A nanobody against a helical surface of rings and charges

How does a binder cover exposed aromatic and aliphatic side chains while satisfying the charges beside them? That was the problem posed by a largely helical site on the tetratricopeptide TPR_2 repeat protein of Pseudanabaena sp. ABRG5-3. All structures and shifts in binding described here were computed, not measured.

The target sequence: MYFYLNPQPSYALPQQSPTLISSLDAAALYARGVQKQRKGDFKGAIADYTASIRLNPKNADAYFNRGFVNRIRELGGNL

The starting nanobody: DVQLVESGGGLVHPGGSLRLSCAASGRFTNFLLMGWFRQAPGKDREFVAAIRPISGSTYYADSVQGRFTISRDNDKNSVYLQMNSLKPEDTAVYYCAASHVLDGGRRPSDYDYWGRGTQVTVSS

A model of the two together, with the target as the first chain:
């Protein structure tokens, strides 16, 4: 009868604790950016869209929304 | 400060056509999303059509595909709905809607601004 070593790190698998903002996926960041934009938090929206784009650079809507918010801020306008 | 005003509604026989207009006015009318919804008596407001003005992309409810066309003037804060081959089931109040945010476009909750509506009645 032979025994073998099978080191399994699986016991270190997923704690239920969420990590900080950096553990949000691109969709969650995008959705938070949308909520911030609707509330008029333009700086916060840009940050969330930028982080979302870093994780998923193919979400065209994130680029359009961020571009719109940047344009508003350049014009000095608040909605 | 943003106001949307629909016009062009009326009474038309089945098979007829109408063209709705929605004029936007106010401080900041460069929308990323504009659309039309409708509400028949006793029913929920339902999606009809939307346009993304920058790309020109258009979207339609299945029930109007091929009969209705959404469009926008390049130089104006107006959106239009050309309605052809009208049916009695198209009878409703039609609402213009707009948003400064792209987030879907088929749900009423995707839109921040709403007009007061224009009545369309398709009847013999």
């Amino acid at each position: 009868m032979y025994f073998y070593l099978n080191p399994q790190p699986s016991y270190a698998l997923p704690q239920q604790s969420p990590t900080l903002i950096s553990s949000l996926d691109a969709a969650a960041l995008y959705a938070r950016g949308v909520q911030k934009q609707r509330k008029g938090d333009f700086k916060g929206a840009i940050a969330d869209y930028t982080a979302s784009i870093r994780l998923n650079p193919k979400n065209a809507d994130a680029y359009f929304n961020r571009g719109f918010v940047n344009r508003i801020r350049e014009l000095g306008g608040n909605l | 400060d943003v106001q949307l005003v629909e016009s062009g509604g009326g009474l038309v026989h089945p098979g007829g056509s109408l063209r709705l207009s929605c004029a936007a006015s106010g401080r900041f009318t460069n929308f990323l999303l504009m659309g039309w919804f409708r509400q028949a008596p006793g029913k929920d407001r339902e999606f009809v059509a939307a346009i993304r003005p920058i790309s020109g992309s258009t979207y339609y409810a299945d029930s109007v595909q091929g009969r209705f066309t959404i469009s926008r003037d390049n130089d104006k804060n107006s959106v239009y709905l050309q309605m052809n081959s009208l049916k009695p089931e198209d009878t409703a109040v039609y609402y213009c809607a707009a948003s400064h945010v792209l987030d879907g476009g088929r749900r009423p909750s995707d839109y921040d601004y709403w007009g007061r509506g224009t009545q369309v009645t398709v009847s013999s």

Numbering ran sequentially along each chain, without an antibody scheme. Initially, the binder's CDR3 lay across target V34, Q37 and R38, CDR2 met target D61 and F64, and CDR1 covered target F68, I72 and L79. Each variant was compared with the reference, the best design up to that point.

The binder carrying S99Y, in CDR3, was predicted to underperform the reference. Serine had only grazed target R38, and the tyrosine variant could not be placed reliably. Perhaps the ring needed more room than the loop allowed.

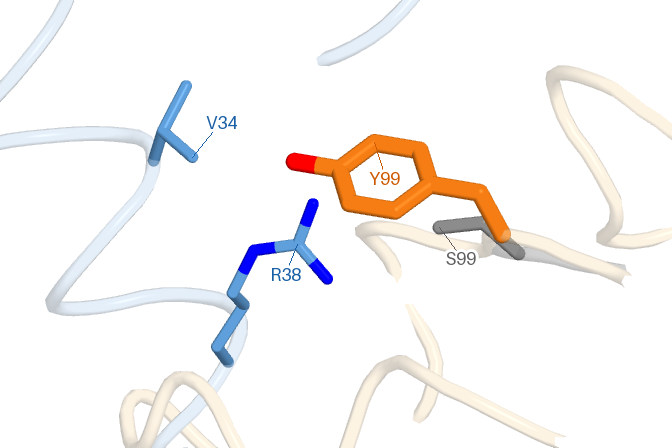
S99Y overlaid on the earlier pose, with the old side chain gray, the new one orange, and target V34 and R38 blue. Here and below, any dashes link polar atoms that lie close in one sampled model; the text goes by what most predictions agree on, which may be fewer bonds.

The F28L/L102I variant came out neither stronger nor weaker in predicted binding, and was set aside. In CDR1, leucine lost the phenylalanine's contacts with target I72 and L79. In CDR3, isoleucine preserved the backbone hydrogen bonds to target Y30 and N65 and the packing against D61 and F64.

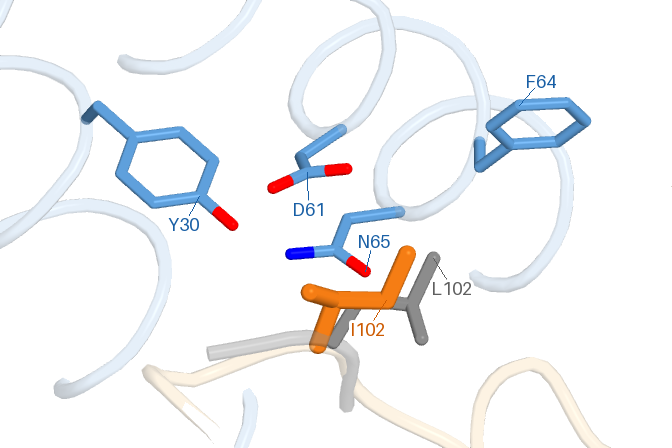
L102I beside target Y30, D61, F64 and N65.

Modeling suggested that R52E, in CDR2, loosened binding. Arginine had formed a salt bridge with target D61, so glutamate probably set like charges against each other. No dependable binding arrangement emerged.

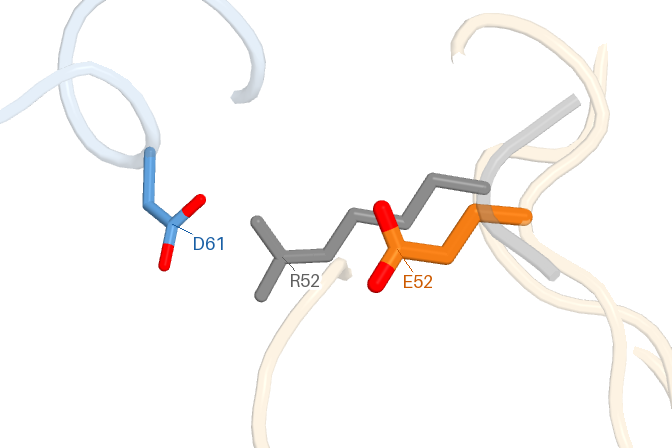
R52E beside target D61.

With R52N, the binder was also expected to fall short of the reference, and its placement was uncertain. Neutral asparagine would not repel target D61, which suggested that losing the salt bridge was itself costly.

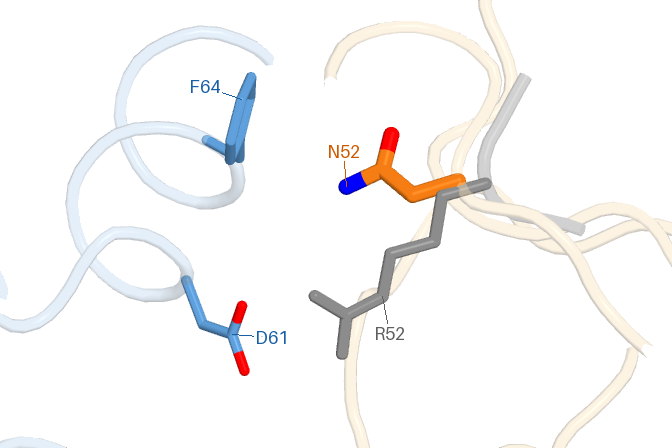
R52N beside target D61 and F64.

The D112W variant, in CDR3, was a weaker predicted binder than the reference. Aspartate had paired with the positive charge of target R38. The new complex was poorly defined, but an indole presumably could not replace that attraction.

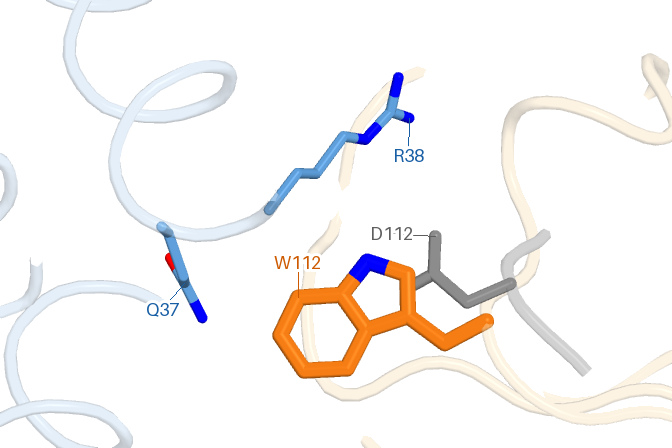
D112W beside target Q37 and R38.

The calculations indicated that S99E weakened binding. An acid might have turned serine's glancing contact with target R38 into a salt bridge, but no convincing complex appeared. A nearby opposite charge was apparently not enough.

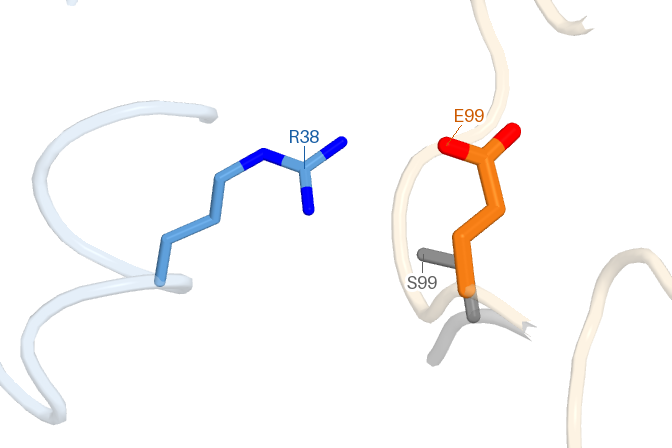
S99E overlaid on the earlier pose, near target R38.

The binder with V101T, in CDR3, trailed the reference in predicted binding. Valine had nestled against target V34, Q37 and R38, whereas the variant found no clear placement. Threonine has nearly the same shape, so the likely cost was burying a hydroxyl in place of a methyl.

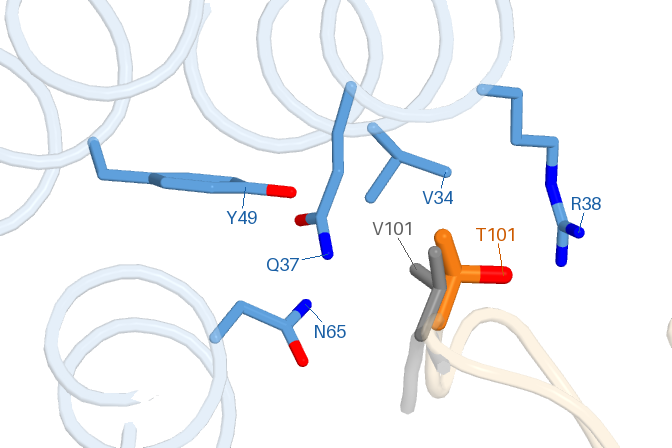
V101T overlaid on the earlier pose, near target V34, Q37 and R38.

The L102F variant was computed to be weaker than the reference. Leucine had rested against target D61 and F64 while its backbone bonded to Y30 and N65. A ring may have crowded that arrangement, although the new geometry was too uncertain to tell.

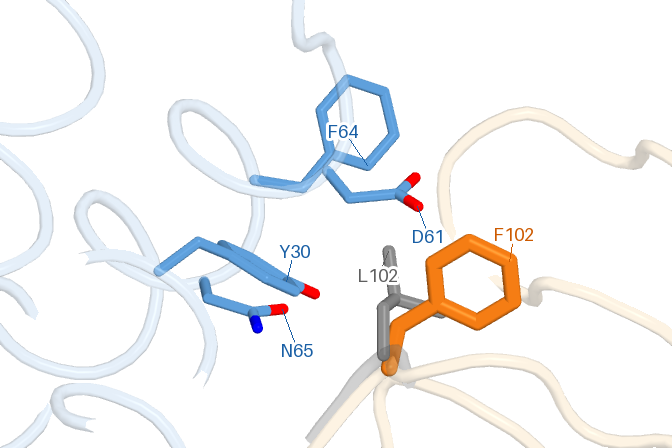
L102F beside target Y30, D61, F64 and N65.

The modeled complex suggested that L102I alone tightened binding, and it became the reference. Isoleucine kept the same partners as leucine, so the contacts did not explain the gain. In hindsight, F28L had probably offset this benefit when the two came together.

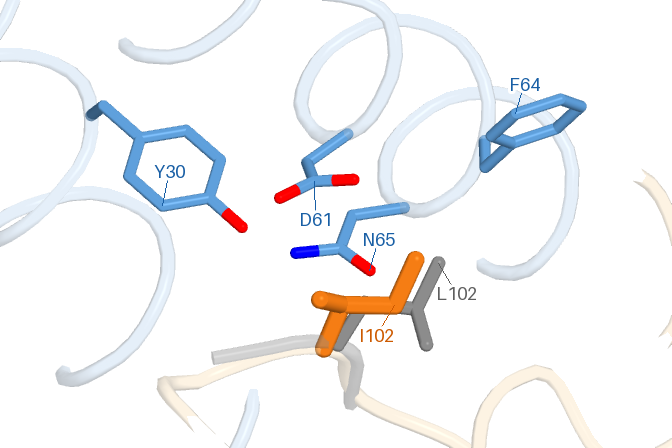
L102I among target Y30, D61, F64 and N65.

Adding R52Y/V101I was predicted to leave the binder far behind the new reference, with no trustworthy placement. The pair removed the charge facing target D61 and added bulk against target V34, Q37 and R38. Earlier results cast suspicion on losing the arginine, but neither change was tested alone.

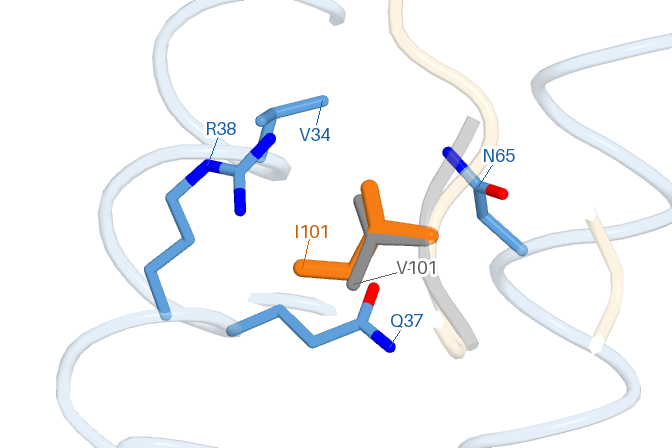
V101I beside target V34, Q37, R38 and N65.

The F28Y/H100N variant was about level in predicted binding, so the reference stayed. The ring at binder position 28 shifted from target L79 to I72 and L75. In CDR3, asparagine retained histidine's contact with target F68 and made a backbone hydrogen bond to Q37. Different contacts thus brought no net gain.

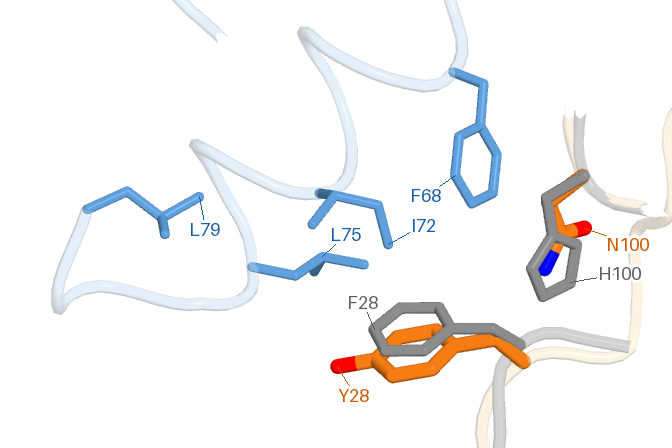
F28Y/H100N beside target F68, I72, L75 and L79.

Modeling suggested that I102Y/D110E, both in CDR3, greatly loosened binding. Isoleucine had made backbone hydrogen bonds to target Y30 and N65, and aspartate one to target R38. With the complex unresolved, either the bulky ring or the longer acid could have disturbed the loop.

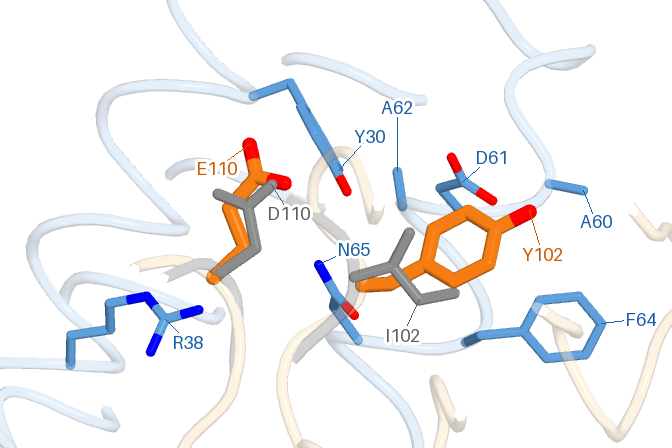
I102Y/D110E overlaid on the earlier pose, near target Y30, R38, D61, F64 and N65.

The binder carrying F28Y/L32V, both in CDR1, was expected to bind far less well than the reference. Phenylalanine had touched target L79, and leucine target F64 and N65, but the variant's orientation was unclear. Because F28Y had been tolerated alongside H100N, valine's shorter reach was the likelier cause, though unproven.

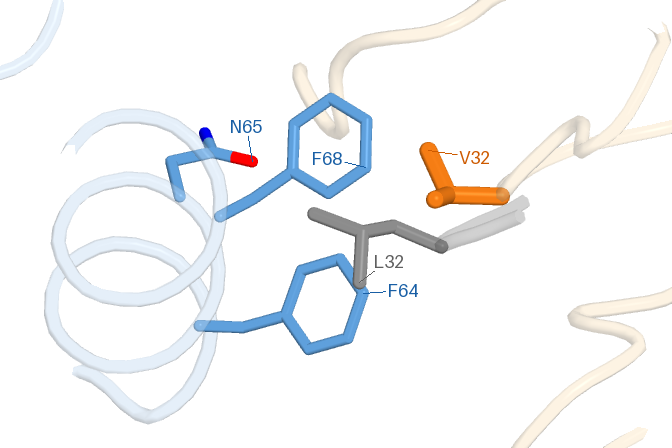
L32V beside target F64, N65 and F68.

Built this time on the reference containing I102, the D112W variant was by far the weaker predicted binder. Again it lacked a reliable fit, reinforcing the inference that the salt bridge to target R38 mattered.

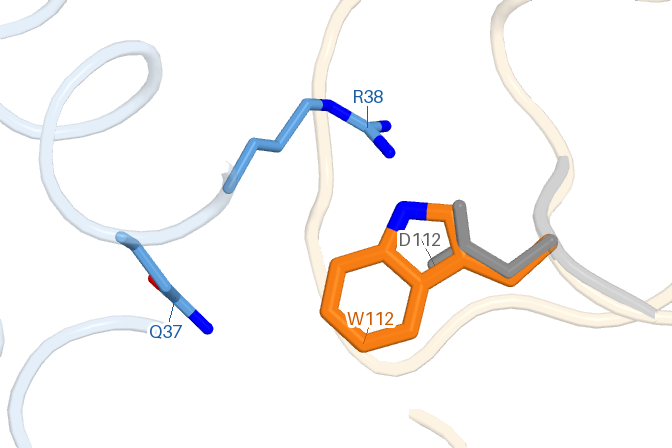
D112W overlaid on the earlier pose, near target Q37 and R38.

The modeled complex indicated that D103I, in CDR3, loosened binding. Isoleucine leaned on target V34 as aspartate had, and binder S109 even gained a backbone hydrogen bond to target R38. These contacts left the loss unexplained.

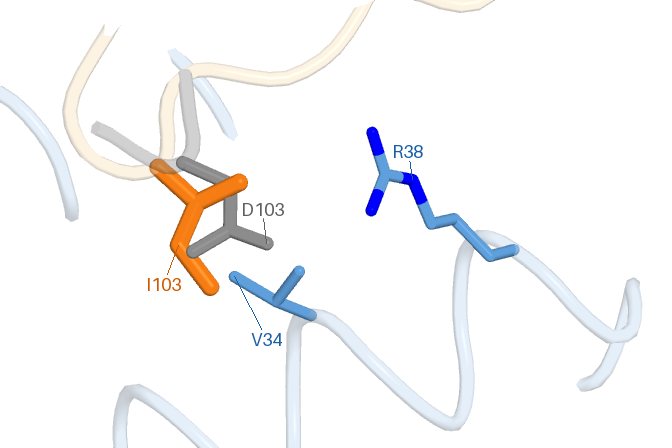
D103I beside target V34 and R38.

The binder carrying D103Y was predicted to outperform the reference, and the change was kept alongside I102. Where aspartate had met only target V34, tyrosine spread across Y30, A31 and V34. Since isoleucine had also removed the charge, the benefit probably came from the broad ring covering more of the helical surface.

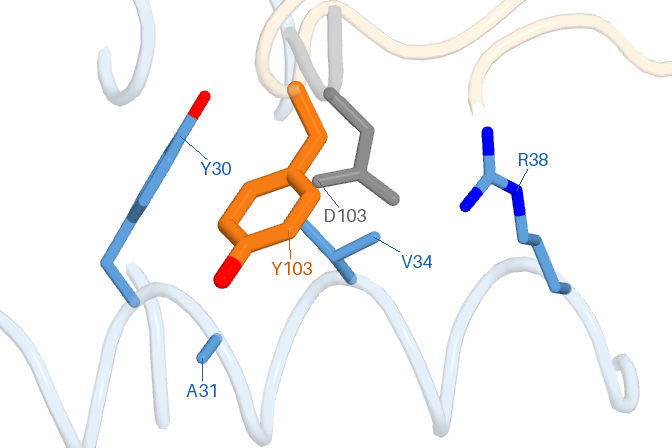
D103Y beside target Y30, A31, V34 and R38.

The L32R variant was computed to be much weaker than this reference. Leucine had sat against target F64, N65 and F68, while arginine yielded no credible arrangement. A long, charged side chain was probably ill suited to that largely aromatic patch.

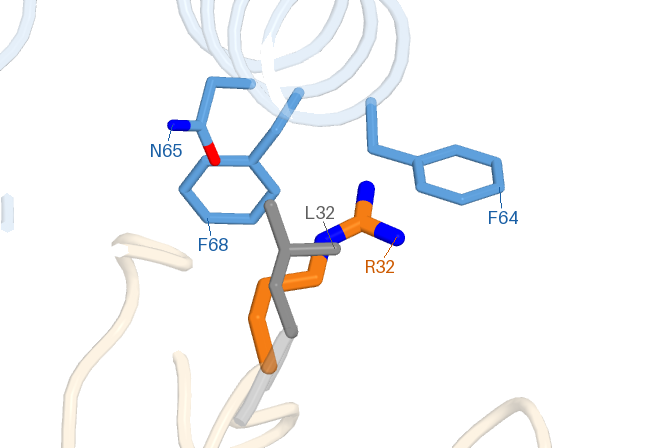
L32R beside target F64, N65 and F68.

Modeling suggested that S99Q weakened binding. Serine's faint contact with target R38 disappeared, and the interface shifted. Binder R27 gained a hydrogen bond to the backbone of target N78, and binder F28 and F31 met target F68 and F64, respectively. However, binder L32 left both those rings, and binder H100 lost its backbone bond to target Q37. The larger residue may have displaced neighboring loops.

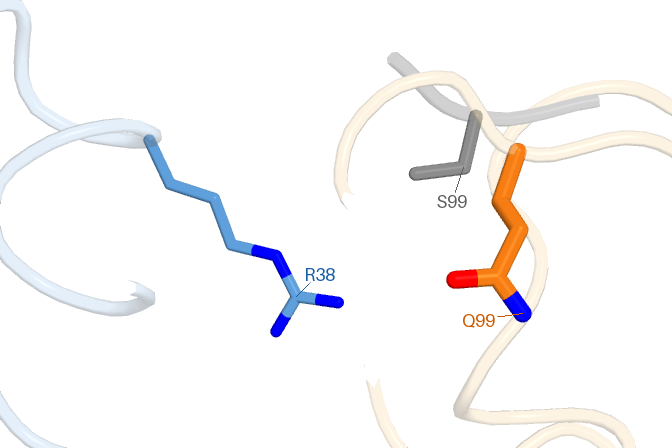
S99Q beside target R38.

With F28E/H100F, the binder surpassed the reference in predicted binding, and both changes were kept. Glutamate retained the contact with target L79, added F68 and formed a salt bridge with R71. Phenylalanine preserved histidine's backbone bond to target Q37 and its contact with F68, while also reaching L79. Charge pairing and wider nonpolar coverage could both have helped, but their contributions were not separated.

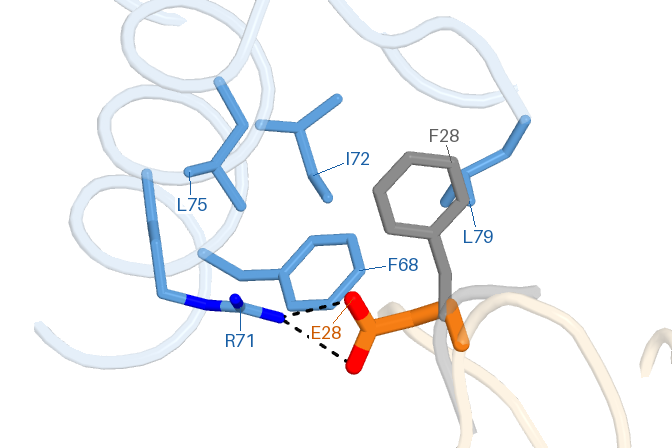
F28E beside target F68, R71, I72, L75 and L79.

The best design overall carried F28E/H100F/L102I/D103Y. It was predicted to bind far better than the starting nanobody, with a confidently modeled interface.

Its sequence: DVQLVESGGGLVHPGGSLRLSCAASGRETNFLLMGWFRQAPGKDREFVAAIRPISGSTYYADSVQGRFTISRDNDKNSVYLQMNSLKPEDTAVYYCAASFVIYGGRRPSDYDYWGRGTQVTVSS

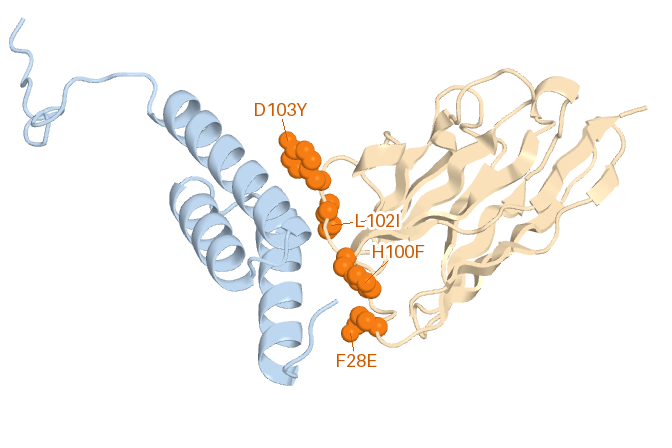
The whole final complex, with the target pale blue, the binder pale orange, and side chains differing from the start as orange spheres.

What, then, did this target want? The predictions favored a largely nonpolar stretch of CDR3: valine at 101 against target V34, Q37 and R38, isoleucine at 102 with its backbone bonded to target Y30 and N65, and tyrosine at 103 across target Y30, A31 and V34. They also favored keeping binder L32 against target F64 and F68 and, as a pair, phenylalanine at 100 with glutamate at 28.

Around that core, the favored design matched charges, setting binder R52 against target D61, binder D112 against target R38, and binder E28 against target R71. The predictions argued against giving up the salt bridges at binder positions 52 and 112, enlarging the serine at 99, or placing a charge at 32, a hydroxyl at 101, a ring at 102 or isoleucine at 103.